User: The target is an acyl-CoA thioester hydrolase from the Bacteroidota/Chlorobiota group.

Target sequence: MKSHETFVKVRYAETDQMGVVYHGNYPQYLEIARIDWLDSLGVSYKNMEEEGIMLPVFELNLKYHKPITFDENIRIETRLRELPNVKIIFDYIIFNETGEKVTSATSTLVFMDSKTRKPIRCPKYIHEKLEG

Starting antibody, numbered sequentially along each chain: VH: DVQLQESGPSLVKPSQTLSLTCSVTGDSITRRLWSWIRKFPGNRLEYMGYVMGNGVTYYNPSLKSRISITRDTSKNQYYLDLNSVTTEDTATYYCANDKGDYWGQGTLVTVSA VL: DIVLTQSPATLSVTPGNSVSLSCRASQSIDEELHWYQQKSHESPRLLIKYASMRESGIPSRFRGRGRGTRFRLSINSVETEDFGMYFCQQGDNAPYTFGGGTKLEIK

Here is the predicted structure of the unmutated complex.
Amino acid sequence: MKSHETFVKVRYAETDQMGVVYHGNYPQYLEIARIDWLDSLGVSYKNMEEEGIMLPVFELNLKYHKPITFDENIRIETRLRELPNVKIIFDYIIFNETGEKVTSATSTLVFMDSKTRKPIRCPKYIHEKLEG
Amino acid sequence: DVQLQESGPSLVKPSQTLSLTCSVTGDSITRRLWSWIRKFPGNRLEYMGYVMGNGVTYYNPSLKSRISITRDTSKNQYYLDLNSVTTEDTATYYCANDKGDYWGQGTLVTVSA
Amino acid sequence: DIVLTQSPATLSVTPGNSVSLSCRASQSIDEELHWYQQKSHESPRLLIKYASMRESGIPSRFRGRGRGTRFRLSINSVETEDFGMYFCQQGDNAPYTFGGGTKLEIK
């Protein structure tokens, strides 16, 4: 199963009064990484949505091991452990500039038909791209 | 398809600087994290450090600031400098990407008078 | 540094038999454990990432498992091309250290 690394520079707006990234802002890092991962396999989020397929978040789990600060370059390792059926599950690890693991996370998303608002299986064309 | 190739001297004298080049083809070095790893006689592997595509580096503390890893994005190359070498630095040196799915062929560097 | 201890150091096997190689981490590394094969005069070859994810082109007789501190690589029905060195590497925290290796040799 393929993995991908995304680089993000922490912005001032993401930090709190203590000078560290507020815990509620981490999901946006995961989203950047997930979209980048899909793009690397030729799966555009925008095109998928234009074709009537939505991918809403069902569940999100985060563990905060160490803080990250303004202007830090973080590296987000995103992987898909197994091919999806109705749900697609991403695992993430965020590393700081010194290569330390600072965050681990899992997100579960559901493939949905945008018109019926009902869950669907991963579309064949997407499934084939994920197979590699 | 990504390919990595090490180049540099095969023999370095003690107290000199070991300098190696990794040439990358098939991908831009700005997109990944690029590592140096060495294998000692006796099959012990040591992770030396990395450079990120944006120039940020990490060095294994065991190398006591003797190590420098740099890159040149216009040449699509990254480099290893290891200062003040001793015979204990004799090893096969590899460049590799962060995923470990692409490795260079390795270059044996002998440190000897 | 995270220390990876591989055992046994050497494993002698007759082709056709199955083997299991061990890698133990000094602290939890979740699933951030990768397995490499290295034959004489070759670069390391990535077999398995994230404890259990086989790389493309790796035969299904190679299987990895584990989480936390204990990891195993199994090779079912060893073939003659499988002999060589096997290393584990952790990707949890830099320096991304390697185990000492297991030599798989013909009995």
């Amino acid at each position: 199963m393929k993995s991908h690394e995304t680089f993000v520079k922490v912005r001032y707006a993401e930090t709190d009064q203590m000078g560290v990234v507020y815990h509620g802002n981490y999901p946006q890092y995961l989203e950047i990484a997930r979209i980048d991962w899909l793009d690397s396999l030729g799966v555009s989020y925008k095109n998928m949505e234009e074709e009537g397929i939505m991918l809403p978040v069902f569940e999100l789990n985060l563990k905060y091991h160490k803080p990250i600060t303004f202007d830090e370059n973080i590296r987000i390792e995103t992987r898909l452990r197994e091919l999806p059926n109705v749900k697609i599950i991403f695992d993430y690890i965020i590393f700081n500039e010194t290569g330390e693991k600072v965050t681990s996370a899992t997100s579960t998303l559901v493939f949905m038909d945008s018109k019926t608002r009902k869950p669907i299986r991963c579309p064949k064309y997407i499934h084939e791209k994920l197979e590699g | 398809d990504v390919q990595l190739q090490e180049s540099g001297p095969s023999l370095v004298k003690p107290s000199q600087t070991l300098s190696l080049t990794c040439s990358v083809t098939g991908d831009s070095i700005t997109r990944r994290l690029w590592s140096w790893i060495r294998k000692f006689p006796g099959n012990r592997l040591e992770y030396m450090g990395y450079v990120m595509g944006n120039g940020v580096t990490y060095y294994n503390p065991s190398l006591k600031s003797r190590i420098s890893i740099t890159r040149d994005t216009s040449k699509n190359q990254y480099y290893l400098d290891l200062n003040s070498v001793t015979t204990e630095d004799t090893a096969t040196y590899y460049c590799a990407n962060d995923k470990g799915d692409y490795w260079g062929q390795g270059t044996l560097v002998t440190v000897s008078a | 540094d995270i220390v990876l201890t591989q055992s046994p150091a050497t494993l002698s096997v007759t082709p056709g038999n199955s083997v299991s190689l061990s890698c133990r981490a000094s602290q939890s590394i979740d699933e951030e454990l990768h397995w490499y094969q290295q034959k004489s005069h070759e670069s390391p070859r990535l077999l398995i990432k994230y404890a259990s994810m086989r790389e493309s082109g790796i035969p299904s007789r190679f299987r990895g498992r584990g989480r936390g501190t204990r990891f195993r690589l199994s090779i079912n029905s060893v073939e003659t091309e499988d002999f060589g060195m096997y290393f584990c590497q952790q990707g949890d925290n830099a320096p991304y250290t390697f185990g000492g290796g297991t030599k798989l040799e013909i009995k």

Expert: All structures and binding effects here are computed predictions, with no laboratory measurement behind them.

User: Tighter or looser binding with tryptophan in place of VL Tyr50 and arginine in place of VL Tyr96?

Expert: Far looser, by prediction. In the parent sequence, VL Tyr50 in CDR-L2 hydrogen-bonds to target Glu77, and VL Tyr96 in CDR-L3 to target Arg75 and the Gly99 backbone. The variant has no reliable pose, though an arginine facing target Arg75 could plausibly be repelled.

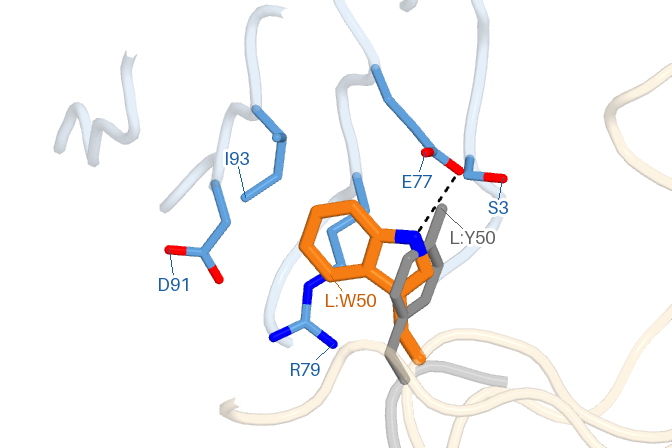
Tryptophan in place of VL Tyr50 near target Ser3, Glu77 and Arg79, with the old side chain gray, the new orange and the target blue. Only one of the repeated predictions is pictured each time, with dashes for its possible hydrogen bonds; only those that persist from model to model count as bonds in the text.

User: Do arginine in place of VL Asp30, phenylalanine in place of VL Tyr50 and leucine in place of VL Arg54 undermine what the parent sequence does well?

Expert: Yes, predicted binding falls sharply, and the pose is uncertain. VL Asp30 in CDR-L1 pairs with target Lys101, which arginine would likely repel, and phenylalanine lacks the hydroxyl that bonds to target Glu77. VL Arg54 has no stable contact to lose.

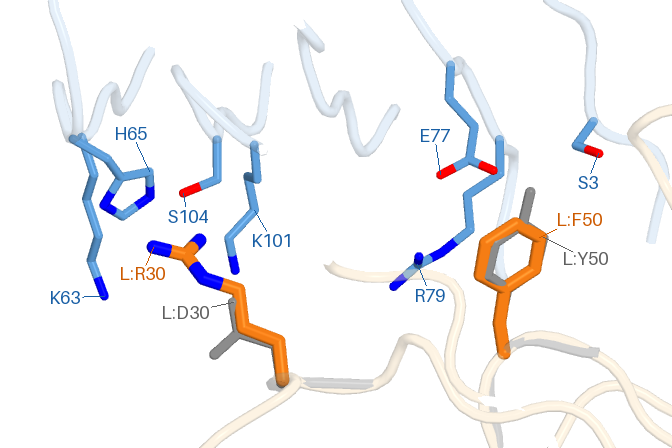
Phenylalanine in place of VL Tyr50 and arginine in place of VL Asp30, overlaid on the parent pose near target Glu77, Arg79 and Lys101.

User: Quick question: do aspartate in place of VL Glu31 and tryptophan in place of VL Tyr96 improve binding?

Expert: No, modelled binding is far worse, with no dependable pose. Aspartate keeps the charge that pairs with target Arg79, while tryptophan adds bulk and removes the tyrosine hydroxyl, making it the likelier cause.

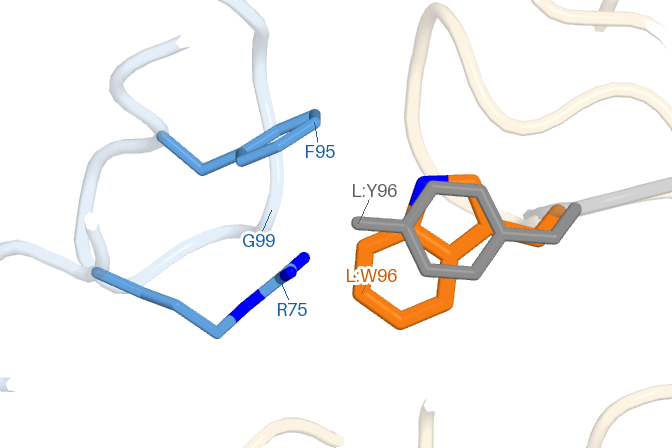
Tryptophan in place of VL Tyr96 near target Arg75, Phe95 and Gly99.

User: True or false: with glutamate in place of VL Met53 and serine in place of VL Asp92, the antibody no longer binds as well.

Expert: False; it is predicted to bind better, and this becomes the parent sequence. VL Met53 rests against target Met1 and Arg79, whereas glutamate forms a salt bridge with that arginine. In CDR-L3, serine trades a salt bridge with target Lys101 for a backbone-to-backbone hydrogen bond. Either mutation could be responsible.

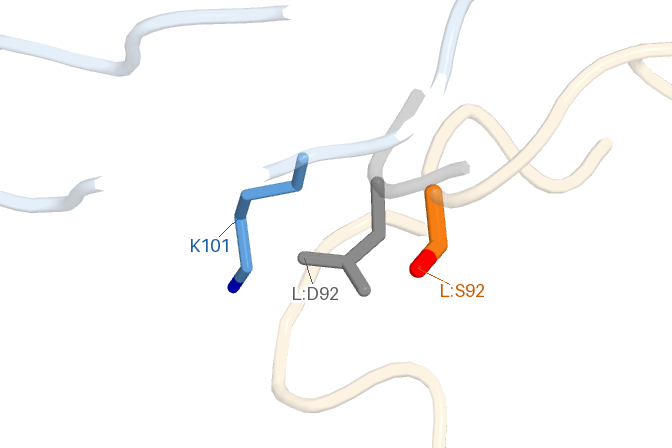
Serine in place of VL Asp92 beside target Lys101.

User: Tighter or looser with tryptophan in place of VH Met52 and leucine in place of VL Glu32?

Expert: Tighter, the predictions say, so both carry forward. VH Met52 in CDR-H2 touches only target Phe7, while the broad tryptophan ring also covers Asn73, Ile74 and Arg75. Leucine gives up a salt bridge with target Lys101 to sit against Ile93. Both probably help by burying more nonpolar surface.

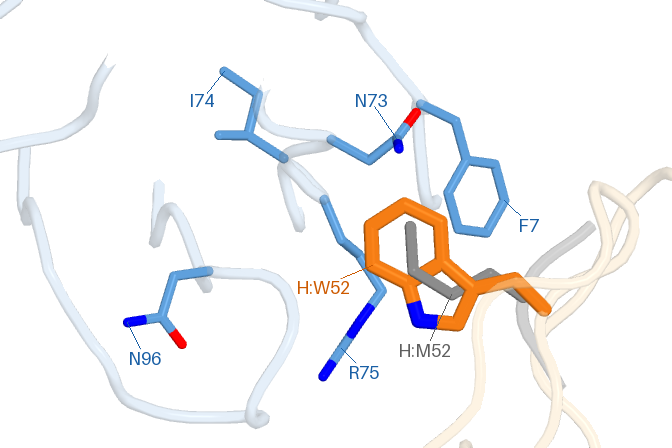
Tryptophan in place of VH Met52 near target Phe7, Asn73, Ile74 and Arg75.

User: Do arginine in place of VH Asn54 and leucine in place of VH Lys99 undermine the parent sequence?

Expert: No, the variant keeps pace in predicted binding, and the parent stays. Hydrogen bonds from VH Asn54 to target Asn73 and from VH Lys99, in CDR-H3, to the target's Ser3 backbone give way to glancing contacts. Neither bond seems essential.

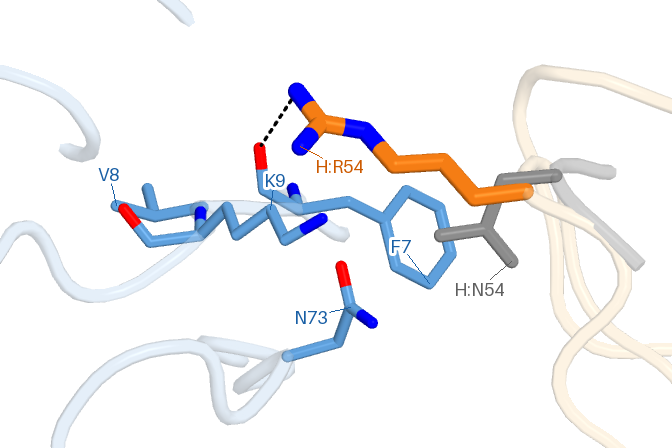
Arginine in place of VH Asn54 near target Lys9 and Asn73.

User: Does the antibody bind better with tyrosine in place of VH Arg31 and phenylalanine in place of VL Tyr96?

Expert: No, computed binding is far worse, and no pose is trustworthy. VH Arg31 in CDR-H1 only grazes target Phe7, so suspicion falls on phenylalanine, which cannot make the tyrosine's hydrogen bonds to target Arg75 and Gly99.

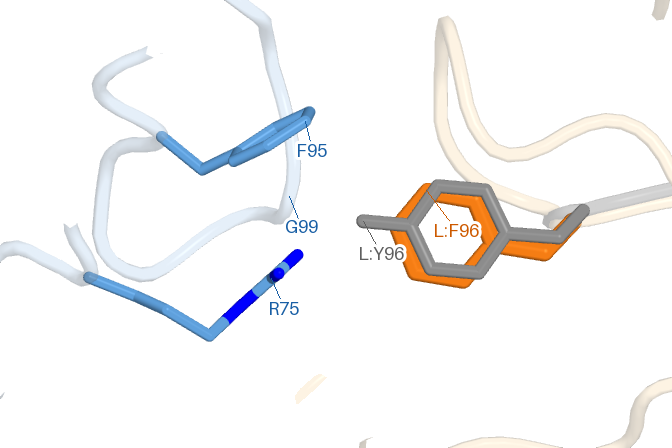
Phenylalanine in place of VL Tyr96 near target Arg75, Phe95 and Gly99.

User: True or false: glutamine in place of VH Arg32, isoleucine in place of VH Leu33 and serine in place of VL Tyr96 weaken binding.

Expert: True, and the predicted loss is large. Glutamine, like the arginine, only brushes the target, and isoleucine leans on target Phe7 instead of Arg75. Serine loses all the tyrosine's steady contacts, suggesting that a hydroxyl needs the ring's reach here.

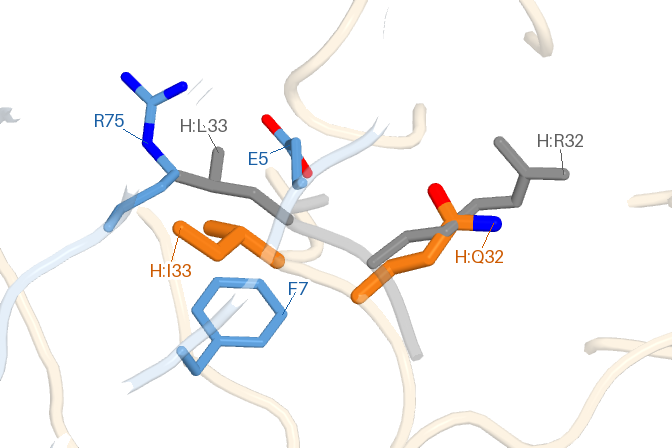
Isoleucine in place of VH Leu33 and glutamine in place of VH Arg32 near target Glu5, Phe7 and Arg75.

User: Tighter or looser with leucine in place of VH Asn54 and lysine in place of VL Tyr50?

Expert: Far looser in the prediction, with the pose unresolved. The VH Asn54 bond to target Asn73 already looks dispensable. Lysine is the likelier problem: it might pair with target Glu77, but it removes the ring lying against Ser3 and Arg79 and brings positive charge near that arginine.

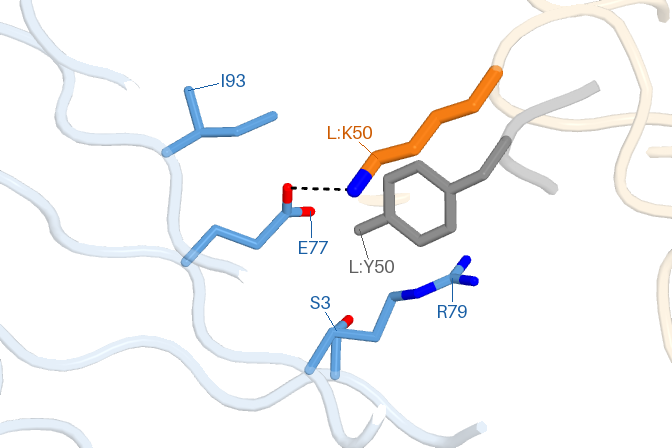
Lysine in place of VL Tyr50 near target Ser3, Glu77 and Arg79.

User: Do asparagine in place of VH Asp98 and asparagine in place of VL Ser92 undermine the parent sequence?

Expert: No, they build on its predicted binding and form the new parent. VH Asp98 in CDR-H3 sits close to target Glu5, so a neutral amide presumably relieves repulsion. VL Asn92 keeps the backbone bond to target Lys101 and adds a second hydrogen bond. Their separate contributions are unknown.

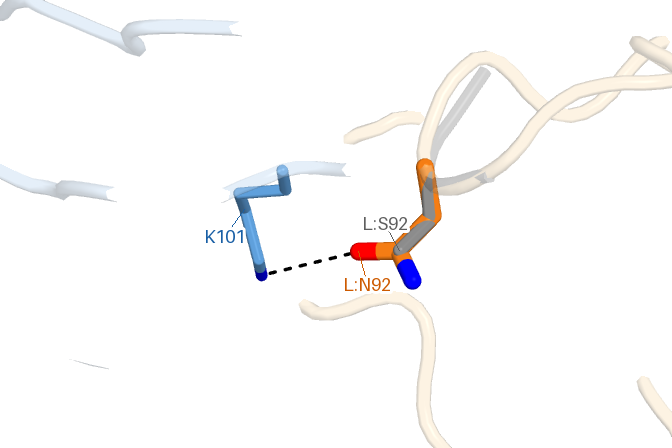
Asparagine in place of VL Ser92 beside target Lys101.

User: Is binding better with arginine in place of VH Asn54 and aspartate in place of VL Glu31?

Expert: No, modelled binding stays about the same, so neither is kept. Arginine again loses the bond to target Asn73, while aspartate preserves the salt bridge with target Arg79. That further implicates the tryptophan at VL 96 in round three.

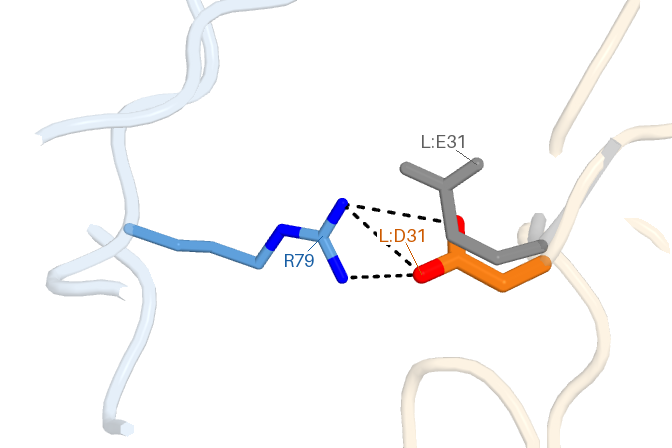
Aspartate in place of VL Glu31 beside target Arg79.

User: True or false: phenylalanine in place of VH Tyr50, asparagine in place of VL Tyr50 and tyrosine in place of VL Asn92 weaken binding.

Expert: False; it is predicted to bind about as well, and the parent stands. VH Phe50 swaps hydrogen bonds to the target's Glu97 and Gly99 backbone for packing against Thr98 and Gly99. VL Tyr92 retains the backbone bond and lies against target Lys101. VL Asn50 still bonds to target Glu77, which may be why this variant holds up where the others at that position do not.

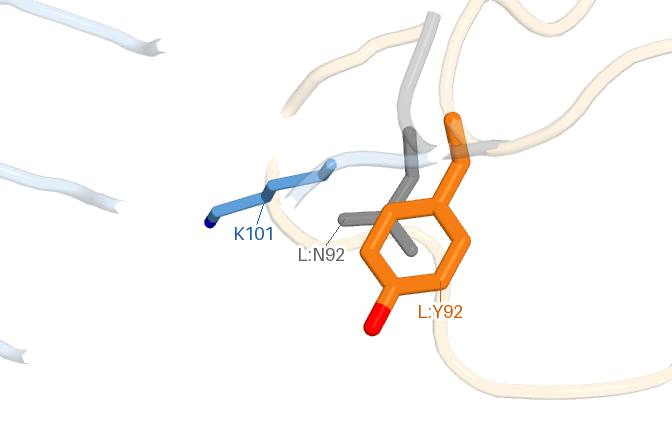
Tyrosine in place of VL Asn92 beside target Lys101.

User: Tighter or looser with glutamate in place of VH Asp101 and aspartate in place of VL Glu31?

Expert: Neither, really, by prediction, and the parent stays. Neither acid at VH 101 makes lasting contact, and VL Asp31 again pairs with target Arg79, suggesting that charge matters more than length.

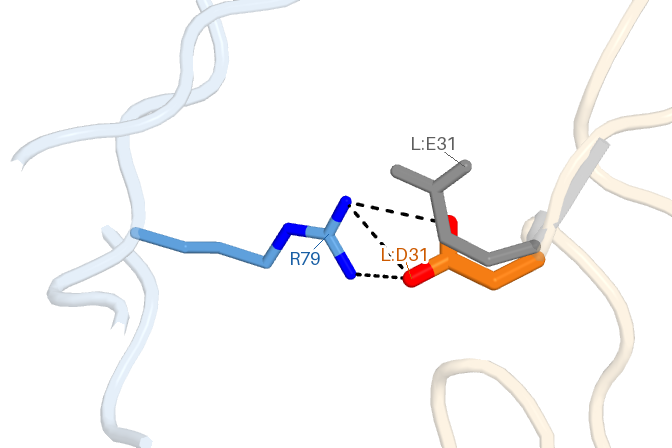
Aspartate in place of VL Glu31 beside target Arg79.

User: Do glutamine in place of VH Asn54 and arginine in place of VH Lys99 undermine the parent sequence?

Expert: No, computed binding is level, so the parent is retained. Glutamine lets go of target Asn73. Arginine keeps the bond to the target's Ser3 backbone, adds another to Ser3 and touches Lys2, with no net benefit.

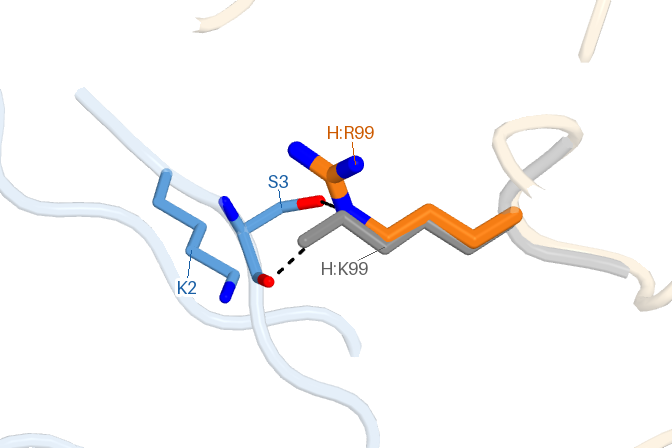
Arginine in place of VH Lys99 near target Lys2 and Ser3.

User: Do serine in place of VH Arg31, arginine in place of VH Asn54 and proline in place of VH Lys99 improve binding?

Expert: Yes, predicted binding goes up, and all three carry forward. The contacts offer little explanation: serine only skims the target, while arginine and proline lose the bonds to target Asn73 and Ser3. Elsewhere, VH Leu33 gains a backbone hydrogen bond to target Glu5, and VL Tyr96 loses its bond to target Arg75 but keeps Gly99. Proline may stiffen CDR-H3, though no mutation is isolated.

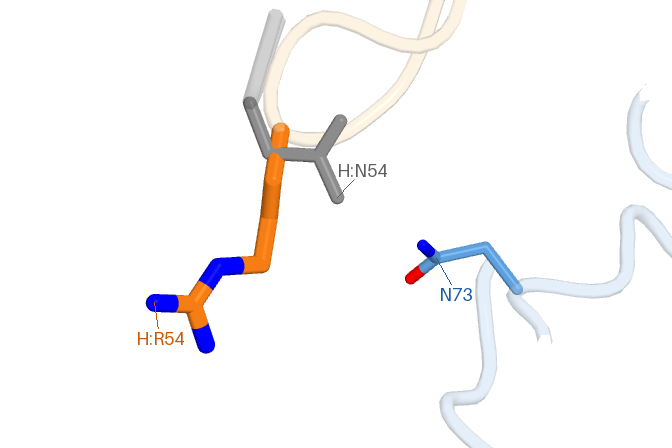
Arginine in place of VH Asn54 near target Asn73.

User: True or false: histidine in place of VH Arg32, glutamine in place of VL Asn92 and tyrosine in place of VL Asn93 weaken binding.

Expert: True, it is predicted to bind less well, so the parent stays. Histidine gains a hydrogen bond to target Glu5, and glutamine keeps both bonds to target Lys101. However, tyrosine loses the VL Asn93 bond to that lysine's backbone, and VL Glu31 and VL Glu53 lose their links to target Arg79 and Met1, respectively. These losses probably outweigh the gain.

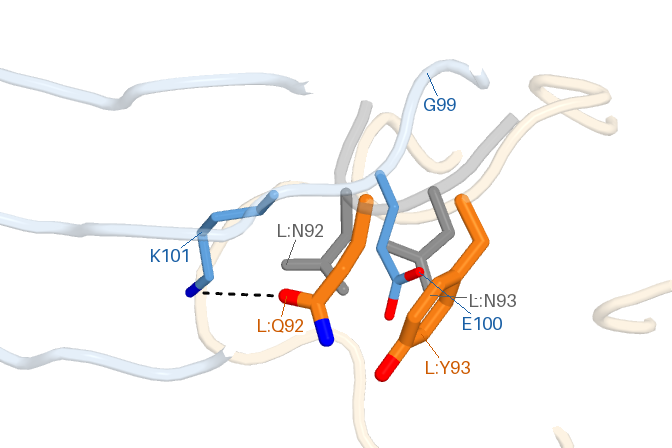
Glutamine in place of VL Asn92 and tyrosine in place of VL Asn93 near target Gly99, Glu100 and Lys101.

User: Which design comes out best, and what does this target want?

Expert: The round fifteen design, which has a confidently modelled interface and far better predicted binding than the start: VH: DVQLQESGPSLVKPSQTLSLTCSVTGDSITSRLWSWIRKFPGNRLEYMGYVWGRGVTYYNPSLKSRISITRDTSKNQYYLDLNSVTTEDTATYYCANNPGDYWGQGTLVTVSA VL: DIVLTQSPATLSVTPGNSVSLSCRASQSIDELLHWYQQKSHESPRLLIKYASERESGIPSRFRGRGRGTRFRLSINSVETEDFGMYFCQQGNNAPYTFGGGTKLEIK

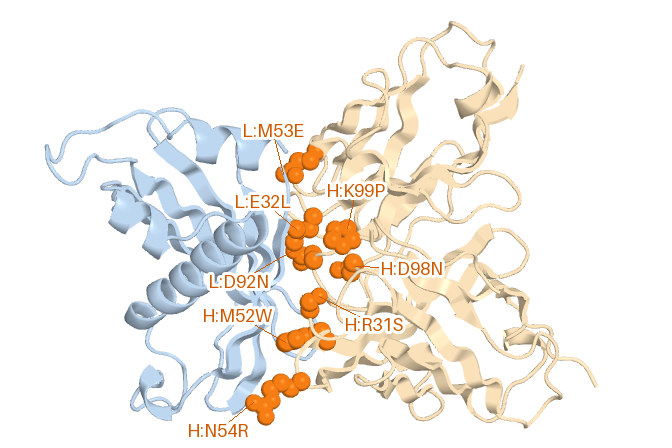
The whole final complex, with the target pale blue, the antibody pale orange and the side chains that differ from the start as orange spheres.

The predictions favor hydrogen bonds along the target's Glu97 to Lys101 loop, from VH Tyr50, VL Tyr96, asparagines at VL 92 and 93, and the VL Ala94 backbone. They favor acids at VL 30, facing target Lys101, and at VL 31 and 53, facing target Arg79. Across the target's strands, they favor tryptophan at VH 52 over Phe7 and Asn73 to Arg75, leucine at VL 32 against Ile93, and a neutral hydrogen-bond donor, tyrosine or asparagine, at VL 50 for Glu77.

VH 54 and VH 99 appear not to need their hydrogen bonds. The predictions argue against an acid beside target Glu5, positive charge facing target Arg79 or Lys101, and above all replacing VL Tyr96, although each of these lessons rests on mutations made in combination.